User: How does a nanobody cover a patch of leucine, isoleucine and phenylalanine side chains while satisfying the polar and charged groups among them? That is the problem at this largely helical site on the SWIB/MDM2 domain of Arabidopsis thaliana zinc finger CCCH domain-containing protein 19.

Target: SDETMEWASKELLDLVVHMRRGDRSFLPMLEVQTLLLAYIKRYNLRDPRRKSQVICDSRLQNLFGKSHVGHFEMLNLLDSHFLK

Starting nanobody: DVQLVESGGGLVQPGGSLRLSCAASGFTSSPYVSGWFRQAPGKEREFIGAISWIGGTTYYAVSEKGRFTISRDNSKNTLYLQMNSLRPEDTAVYYCAAFPERRRISVFSEWYSYWGQGTLVTVSS

In silico complex, binder last:
Amino acid sequence: SDETMEWASKELLDLVVHMRRGDRSFLPMLEVQTLLLAYIKRYNLRDPRRKSQVICDSRLQNLFGKSHVGHFEMLNLLDSHFLK
Amino acid sequence: DVQLVESGGGLVQPGGSLRLSCAASGFTSSPYVSGWFRQAPGKEREFIGAISWIGGTTYYAVSEKGRFTISRDNSKNTLYLQMNSLRPEDTAVYYCAAFPERRRISVFSEWYSYWGQGTLVTVSS
């Protein structure tokens, strides 16, 4: 396996690889946020009752460890997935 | 009380340029992150770009790269958006936004606590 010295956790790389069609190259935080926003829109993951909340699908639940996540919480959790 | 007031919107022909201003008041000595969003009719509010307080670093949405420039004049507490090579799809209400006491830029509109009323930009022949 290739578990050494990746710039991001396995869960974050899974998102990045999915959105970038296999490309796992380093992305800075704001580019990752842009991918995450695109992912949320593509799969319609906003909670229709509370639009500031995201209802996590299986991939985001693996990434964030929660079934629902708010924007501040999501960005704070995202920080921990950058391994440098 | 924090207030943001946009100005500079109007009608402009395709290929033209426009500079928007966002005057900020009510901020104490604390630094703040500020940026621009827009909302076209029938669409969600879209991130254009932002400028960090620390270092003055700007970040732009990929789709706007190269046509728009964000700058800030701290002596006037004013944020600017210079828009060049305008196209009809740039027609929207443009909003400035800010979040005091946090230094992180975000592409998510929910990150920002303060918003202006918006200024309309119409790009049409």

Expert: It needs to bury nonpolar surface without stranding hydrogen-bonding groups. In the starting binder's CDR3, F108 nestles among target Q33, L36, L37, I40, H71, M74 and L75, while binder S106 and the V107 backbone hydrogen-bond to target Q33. From CDR2, Y59 rests on target L30 and hydrogen-bonds to target E31 and T34.

Every structure and outcome here is computed, with no binding measurement behind it. Numbering runs sequentially along each chain, following no antibody scheme, and all edits are to the binder.

User: What happens with F99->E, R102->S and W111->M in CDR3?

Expert: This candidate is probably a poorer predicted binder. Serine loses R102's contact with target F72, while position 99 has no steady partner either way. Methionine keeps tryptophan's contacts with target F72 and L75 and adds H71, but binder F108 loses target L36, I40 and M74, which may be the greater cost. The starting design remains the incumbent, the best so far.

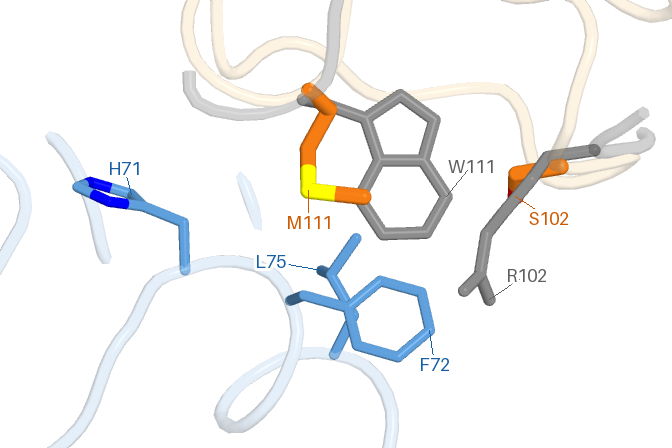
W111->M and R102->S beside target H71, F72 and L75, with old side chains gray, new ones orange and target residues blue. Throughout, dashed lines are the polar contacts of just the one model drawn; only those that persist from model to model count as bonds in the text.

User: And V107->Q, E110->I and W111->L, further along that loop?

Expert: The calculation strongly disfavors them. In the incumbent, V107 lies against target Q33, E110 against target S52 and H71, and W111 against target F72 and L75. The candidate cannot be placed reliably, so its contacts are unknown.

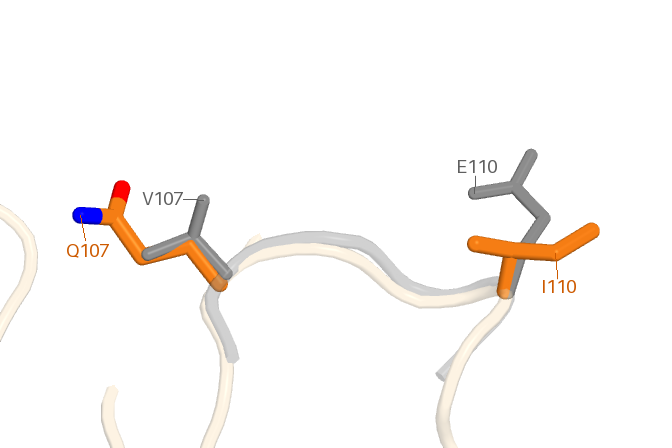
E110->I and V107->Q, with the old binder laid onto the new pose and no target residue close enough to draw.

User: What about F99->E with R103->S?

Expert: The pair is predicted to bind worse. Neither CDR3 position touches the target steadily, before or after. Elsewhere, binder E44, V62 and V107 gain contacts, while Y59 loses its hydrogen bond to target E31 and F108 its packing against target Q33. Any effect seems indirect.

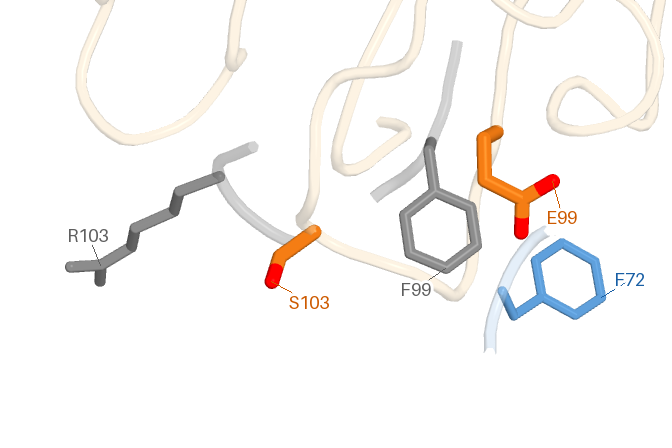
F99->E and R103->S, shown with target F72.

User: How do Y32->P in CDR1 and R104->M in CDR3 fare?

Expert: They make a poorer predicted binder. Position 104 trades a salt bridge with target D79 for nonpolar contact with target L75, and binder Y59's hydrogen bond shifts to the backbone of target E31. Position 32 has no steady contact, though proline could distort CDR1. Either edit might be responsible.

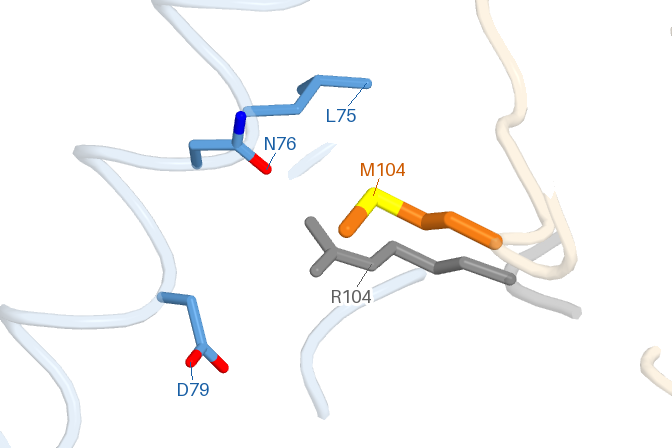
R104->M near target L75, N76 and D79.

User: Suppose I54->S in CDR2 comes with E101->R and R104->Y in CDR3?

Expert: Predicted binding is far worse. I54 and E101 have no lasting target contacts to lose, whereas tyrosine cannot reproduce R104's salt bridge to target D79. Without a dependable pose, the cause stays open.

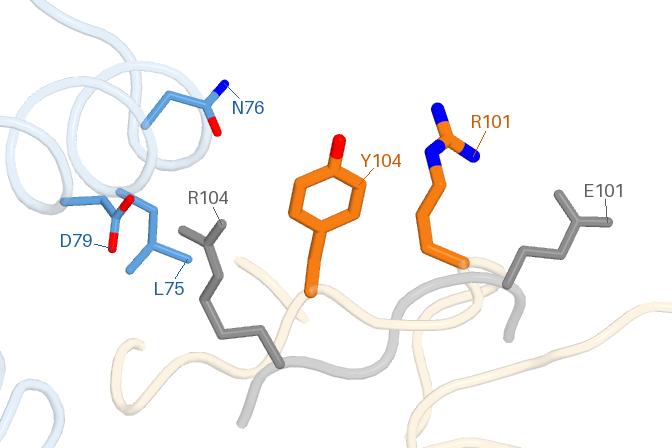
R104->Y and E101->R, with target L75, N76 and D79.

User: What of W53->R in CDR2 with R104->M?

Expert: This candidate is heavily disfavored by the calculation, and its placement is uncertain. The charge that pairs with target D79 is gone. Binder W53 makes no steady target contact, but its large ring might support the loops.

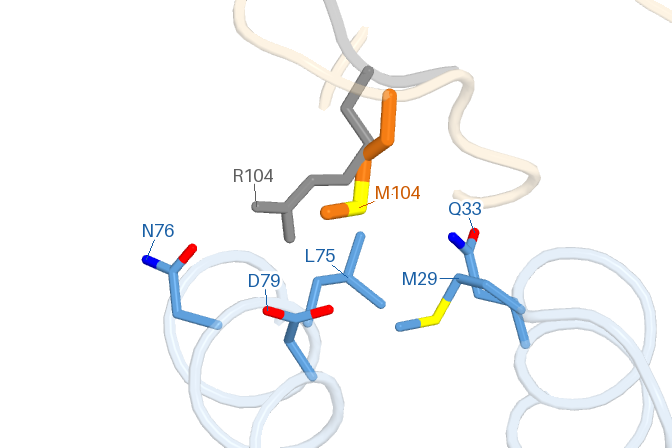
R104->M with target M29, Q33, L75, N76 and D79.

User: And R104->M together with W111->M?

Expert: The calculation favors this pair, which becomes the incumbent. M104 gives up the salt bridge to target D79 and settles on target F72 and L75. M111 covers those same residues, as tryptophan does, and also target H71. Flexible, nonpolar methionines plausibly mold to this patch.

Binder F47 and V107 also gain contact with target L30, and the I105 backbone hydrogen-bonds to target Q33, although Y59 loses its bond to target E31. Both edits appear in disfavored candidates with other partners, so neither earns the credit alone.

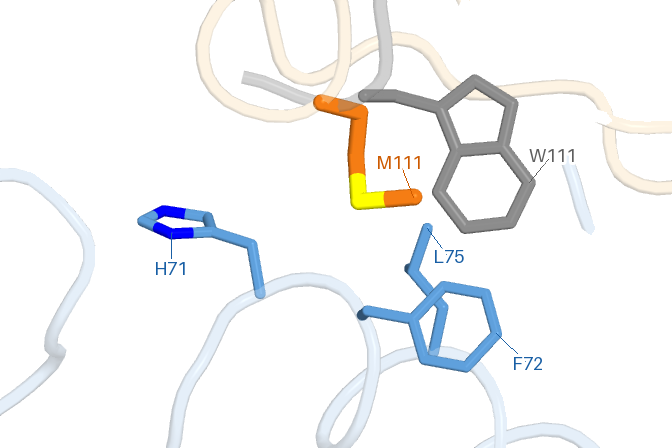
W111->M beside target H71, F72 and L75.

User: From there, what do S106->T, E110->H and M111->Q do?

Expert: They give a far poorer predicted binder, with no trustworthy pose. Threonine's extra methyl might disturb S106's hydrogen bond to target Q33, histidine replaces a contact with target H71, and glutamine puts an amide where M111 meets nonpolar surface. These effects cannot be separated.

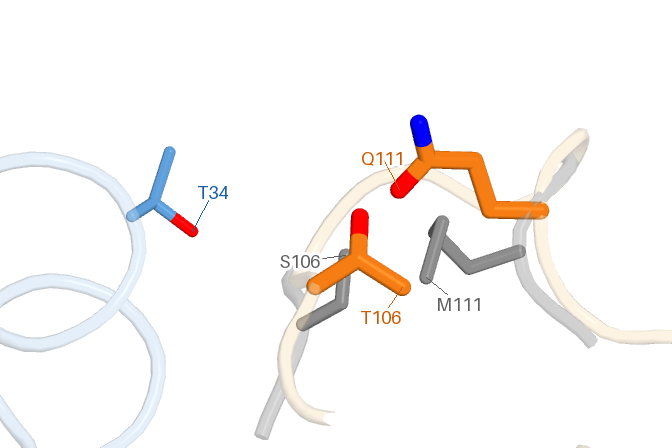
M111->Q and S106->T with target T34, the old binder overlaid on the new pose.

User: How about E101->R and R102->S?

Expert: Predicted binding is essentially unchanged, so the incumbent stays. E101 only grazes target F72, R102 now has no steady partner, and neither replacement finds one. Binder M104 gains contact with target D79, to no evident benefit.

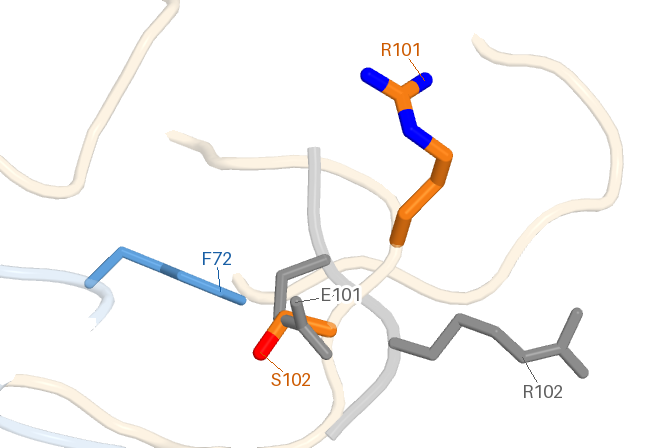
E101->R and R102->S near target F72.

User: What follows from M104->L, V107->M and F108->Q?

Expert: The candidate is predicted to bind much worse, and no reliable arrangement emerges. Glutamine would be a poor match for the largely hydrophobic pocket around F108. That is only an inference, since M104's packing on target F72 and L75 and V107's on target L30 and Q33 are also at stake.

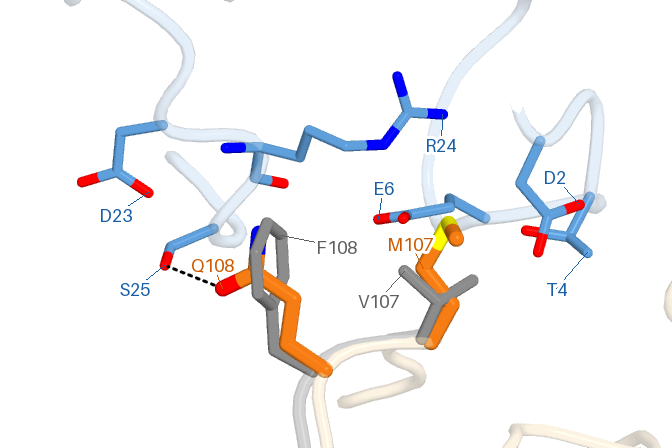
F108->Q and V107->M with target D2, T4, E6, D23, R24 and S25, the old binder overlaid on the new pose.

User: What if binder S52->R in CDR2 accompanies E101->R and R102->S?

Expert: The calculation slightly favors this, and all three edits carry forward. Position 52 has no steady target contact in either form, and a glancing touch on target F72 passes from position 101 to S102. Since the other two edits are neutral as a pair, S52->R appears to tip the balance, for reasons the contacts do not reveal.

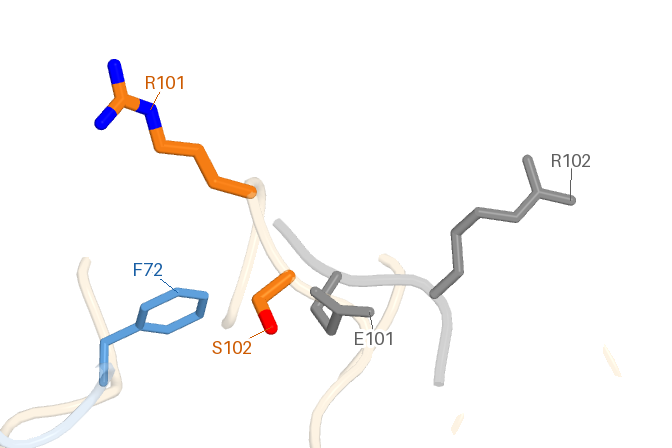
R102->S and E101->R near target F72, the old binder overlaid on the new pose.

User: And F99->E with R103->S on this incumbent?

Expert: The result is a better predicted binder and the new incumbent. Neither position engages the target steadily before or after, so contacts offer no explanation. The same pair is disfavored in the starting design, which shows that background matters. Perhaps the added arginines at 52 and 101 change the loops' charge balance.

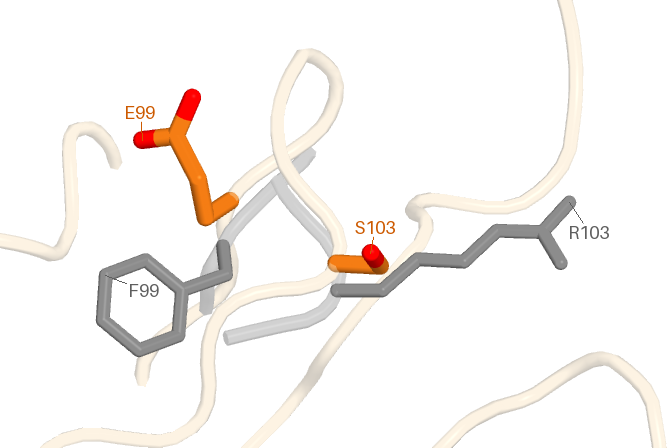
F99->E and R103->S, with no target residue near enough to draw.

User: What do Y59->V and M104->I change?

Expert: Predicted binding stays about level, and the incumbent is kept. Valine preserves tyrosine's contact with target L30, isoleucine leans on target F72 instead of L75, and binder V107 picks up target L37. Nonpolar contacts seem to substitute for one another here.

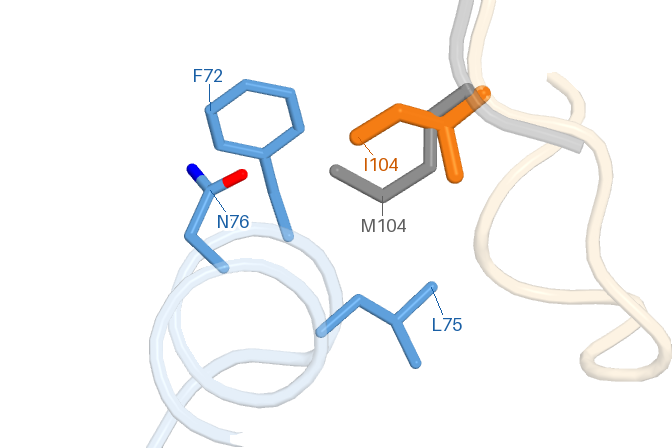
M104->I beside target F72, L75 and N76.

User: How does I105->Y with E110->R do?

Expert: It is strongly disfavored by the calculation. In the incumbent, I105 touches target L30 and bonds through its backbone to target Q33, while E110 meets target H71. A bulky ring or a reversed charge could upset that fit, but the new pose is too uncertain to tell.

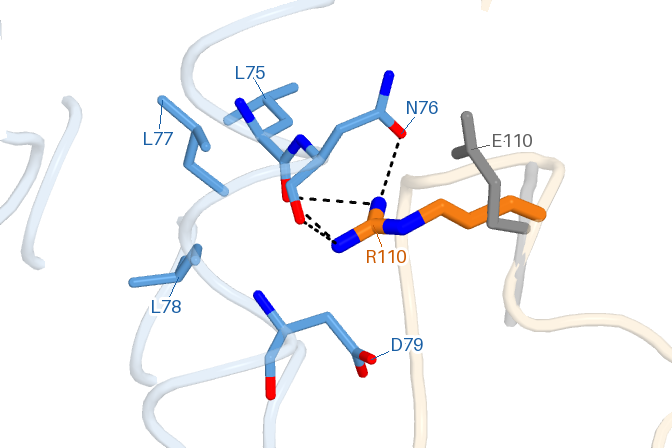
E110->R with target L75 through D79, the old binder overlaid on the new pose.

User: And I105->E with V107->H?

Expert: Much worse binding is predicted, without a settled pose. Both original residues present their backbones to target Q33. Polar replacements keep those backbone groups but may position them differently, and glutamate would poorly suit target L30.

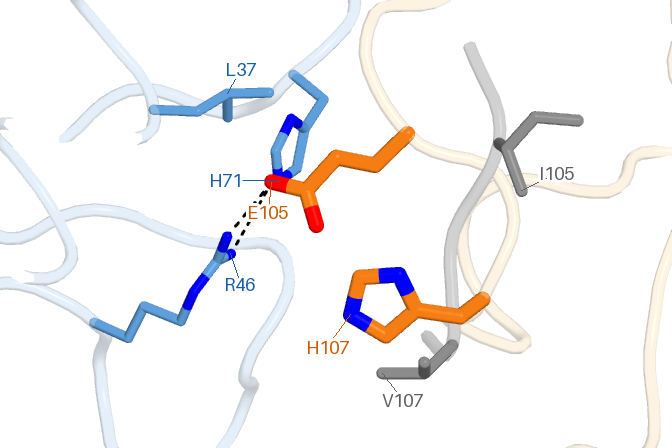
I105->E and V107->H with target L37, R46 and H71, the old binder overlaid on the new pose.

User: What about I105->L and E110->T?

Expert: This is a far poorer predicted binder, with no credible placement. Leucine keeps the nonpolar character that suits target L30 but branches differently, and threonine shortens the side chain reaching target H71. Shape may matter at either position.

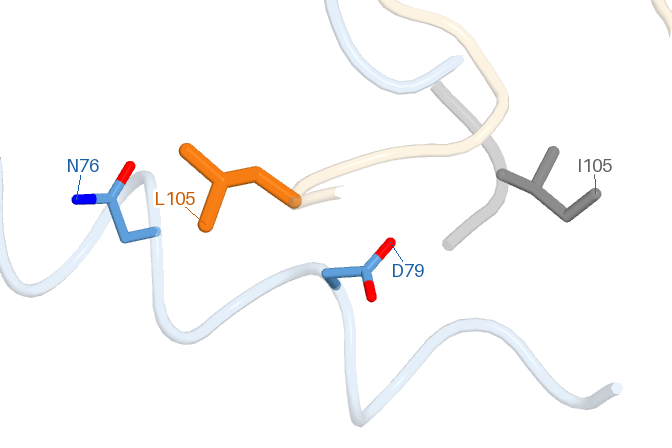
I105->L with target N76 and D79, the old binder overlaid on the new pose.

User: What comes of M104->K and F108->N?

Expert: The calculation disfavors them by a wide margin. Lysine brings charge where methionine meets target L75, and asparagine is small and polar where phenylalanine fills a pocket. Lost hydrophobic burial is a reasonable guess, though the new contacts cannot be assigned.

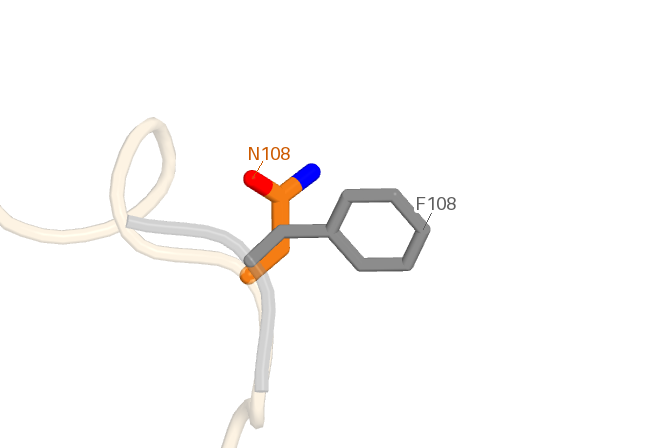
F108->N, with the old binder overlaid on the new pose and no target residue within drawing range.

User: How about S102->I, M104->Y and V107->S?

Expert: Together they are predicted to bind far worse, and the pose is unresolved. S102 merely brushes target F72. A rigid ring may fit target L75 less well than methionine, and serine offers less surface than valine against target Q33.

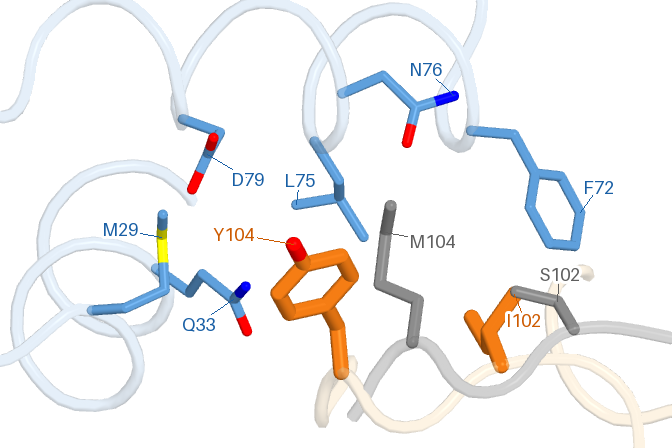
M104->Y and S102->I with target M29, Q33, F72, L75, N76 and D79.

User: And S102->L with V107->Y?

Expert: The calculation sharply disfavors this candidate and finds no convincing pose. Leucine enlarges a residue that only skims target F72, and tyrosine may crowd the place where V107 meets target Q33. Neither edit is isolated.

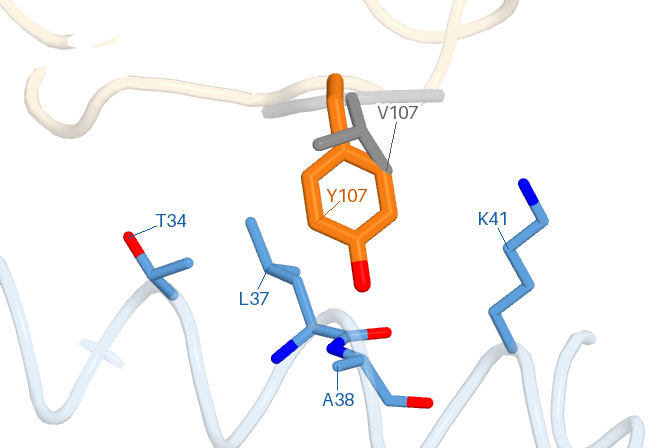
V107->Y with target T34, L37, A38 and K41, the old binder overlaid on the new pose.

User: Which design is best overall?

Expert: The incumbent carrying S52->R, F99->E, E101->R, R102->S, R103->S, R104->M and W111->M. It is predicted to bind far better than the start, with a confidently modelled interface.

Final sequence: DVQLVESGGGLVQPGGSLRLSCAASGFTSSPYVSGWFRQAPGKEREFIGAIRWIGGTTYYAVSEKGRFTISRDNSKNTLYLQMNSLRPEDTAVYYCAAEPRSSMISVFSEMYSYWGQGTLVTVSS

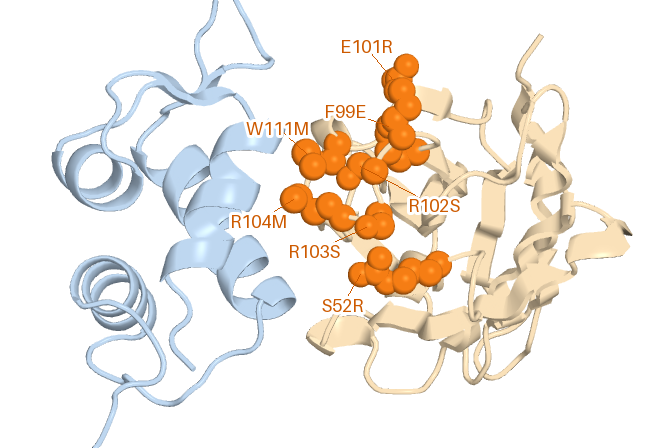
The whole final complex, with the target pale blue, the binder pale orange and side chains that differ from the start as orange spheres.

User: What does this target want from a binder?

Expert: The predictions favor a CDR3 that combines nonpolar packing with hydrogen bonds to target Q33. Aromatic F108 fills the pocket lined by target L36, L37, I40, M74 and L75. Flexible methionines at 104 and 111 together cover target H71, F72 and L75. Small, polar S106 and the backbones of branched I105 and V107 satisfy target Q33, while E110 rests against target H71.

Around that core, binder F47 and Y59 cover target L30, binder V62 meets target E31, and framework E44 forms salt bridges with target K41 and R46. Valine at 59 and isoleucine at 104 are tolerated together, and the salt bridge to target D79 is dispensable.

The predictions argue against polar replacements for F108 and against reshaping positions 105 to 107 or 110. Every candidate altering these is strongly disfavored, although each carries several edits. Positions with little direct contact, such as 52, 99 and 101 to 103, leave more room, but their predicted effects depend on the rest of the binder.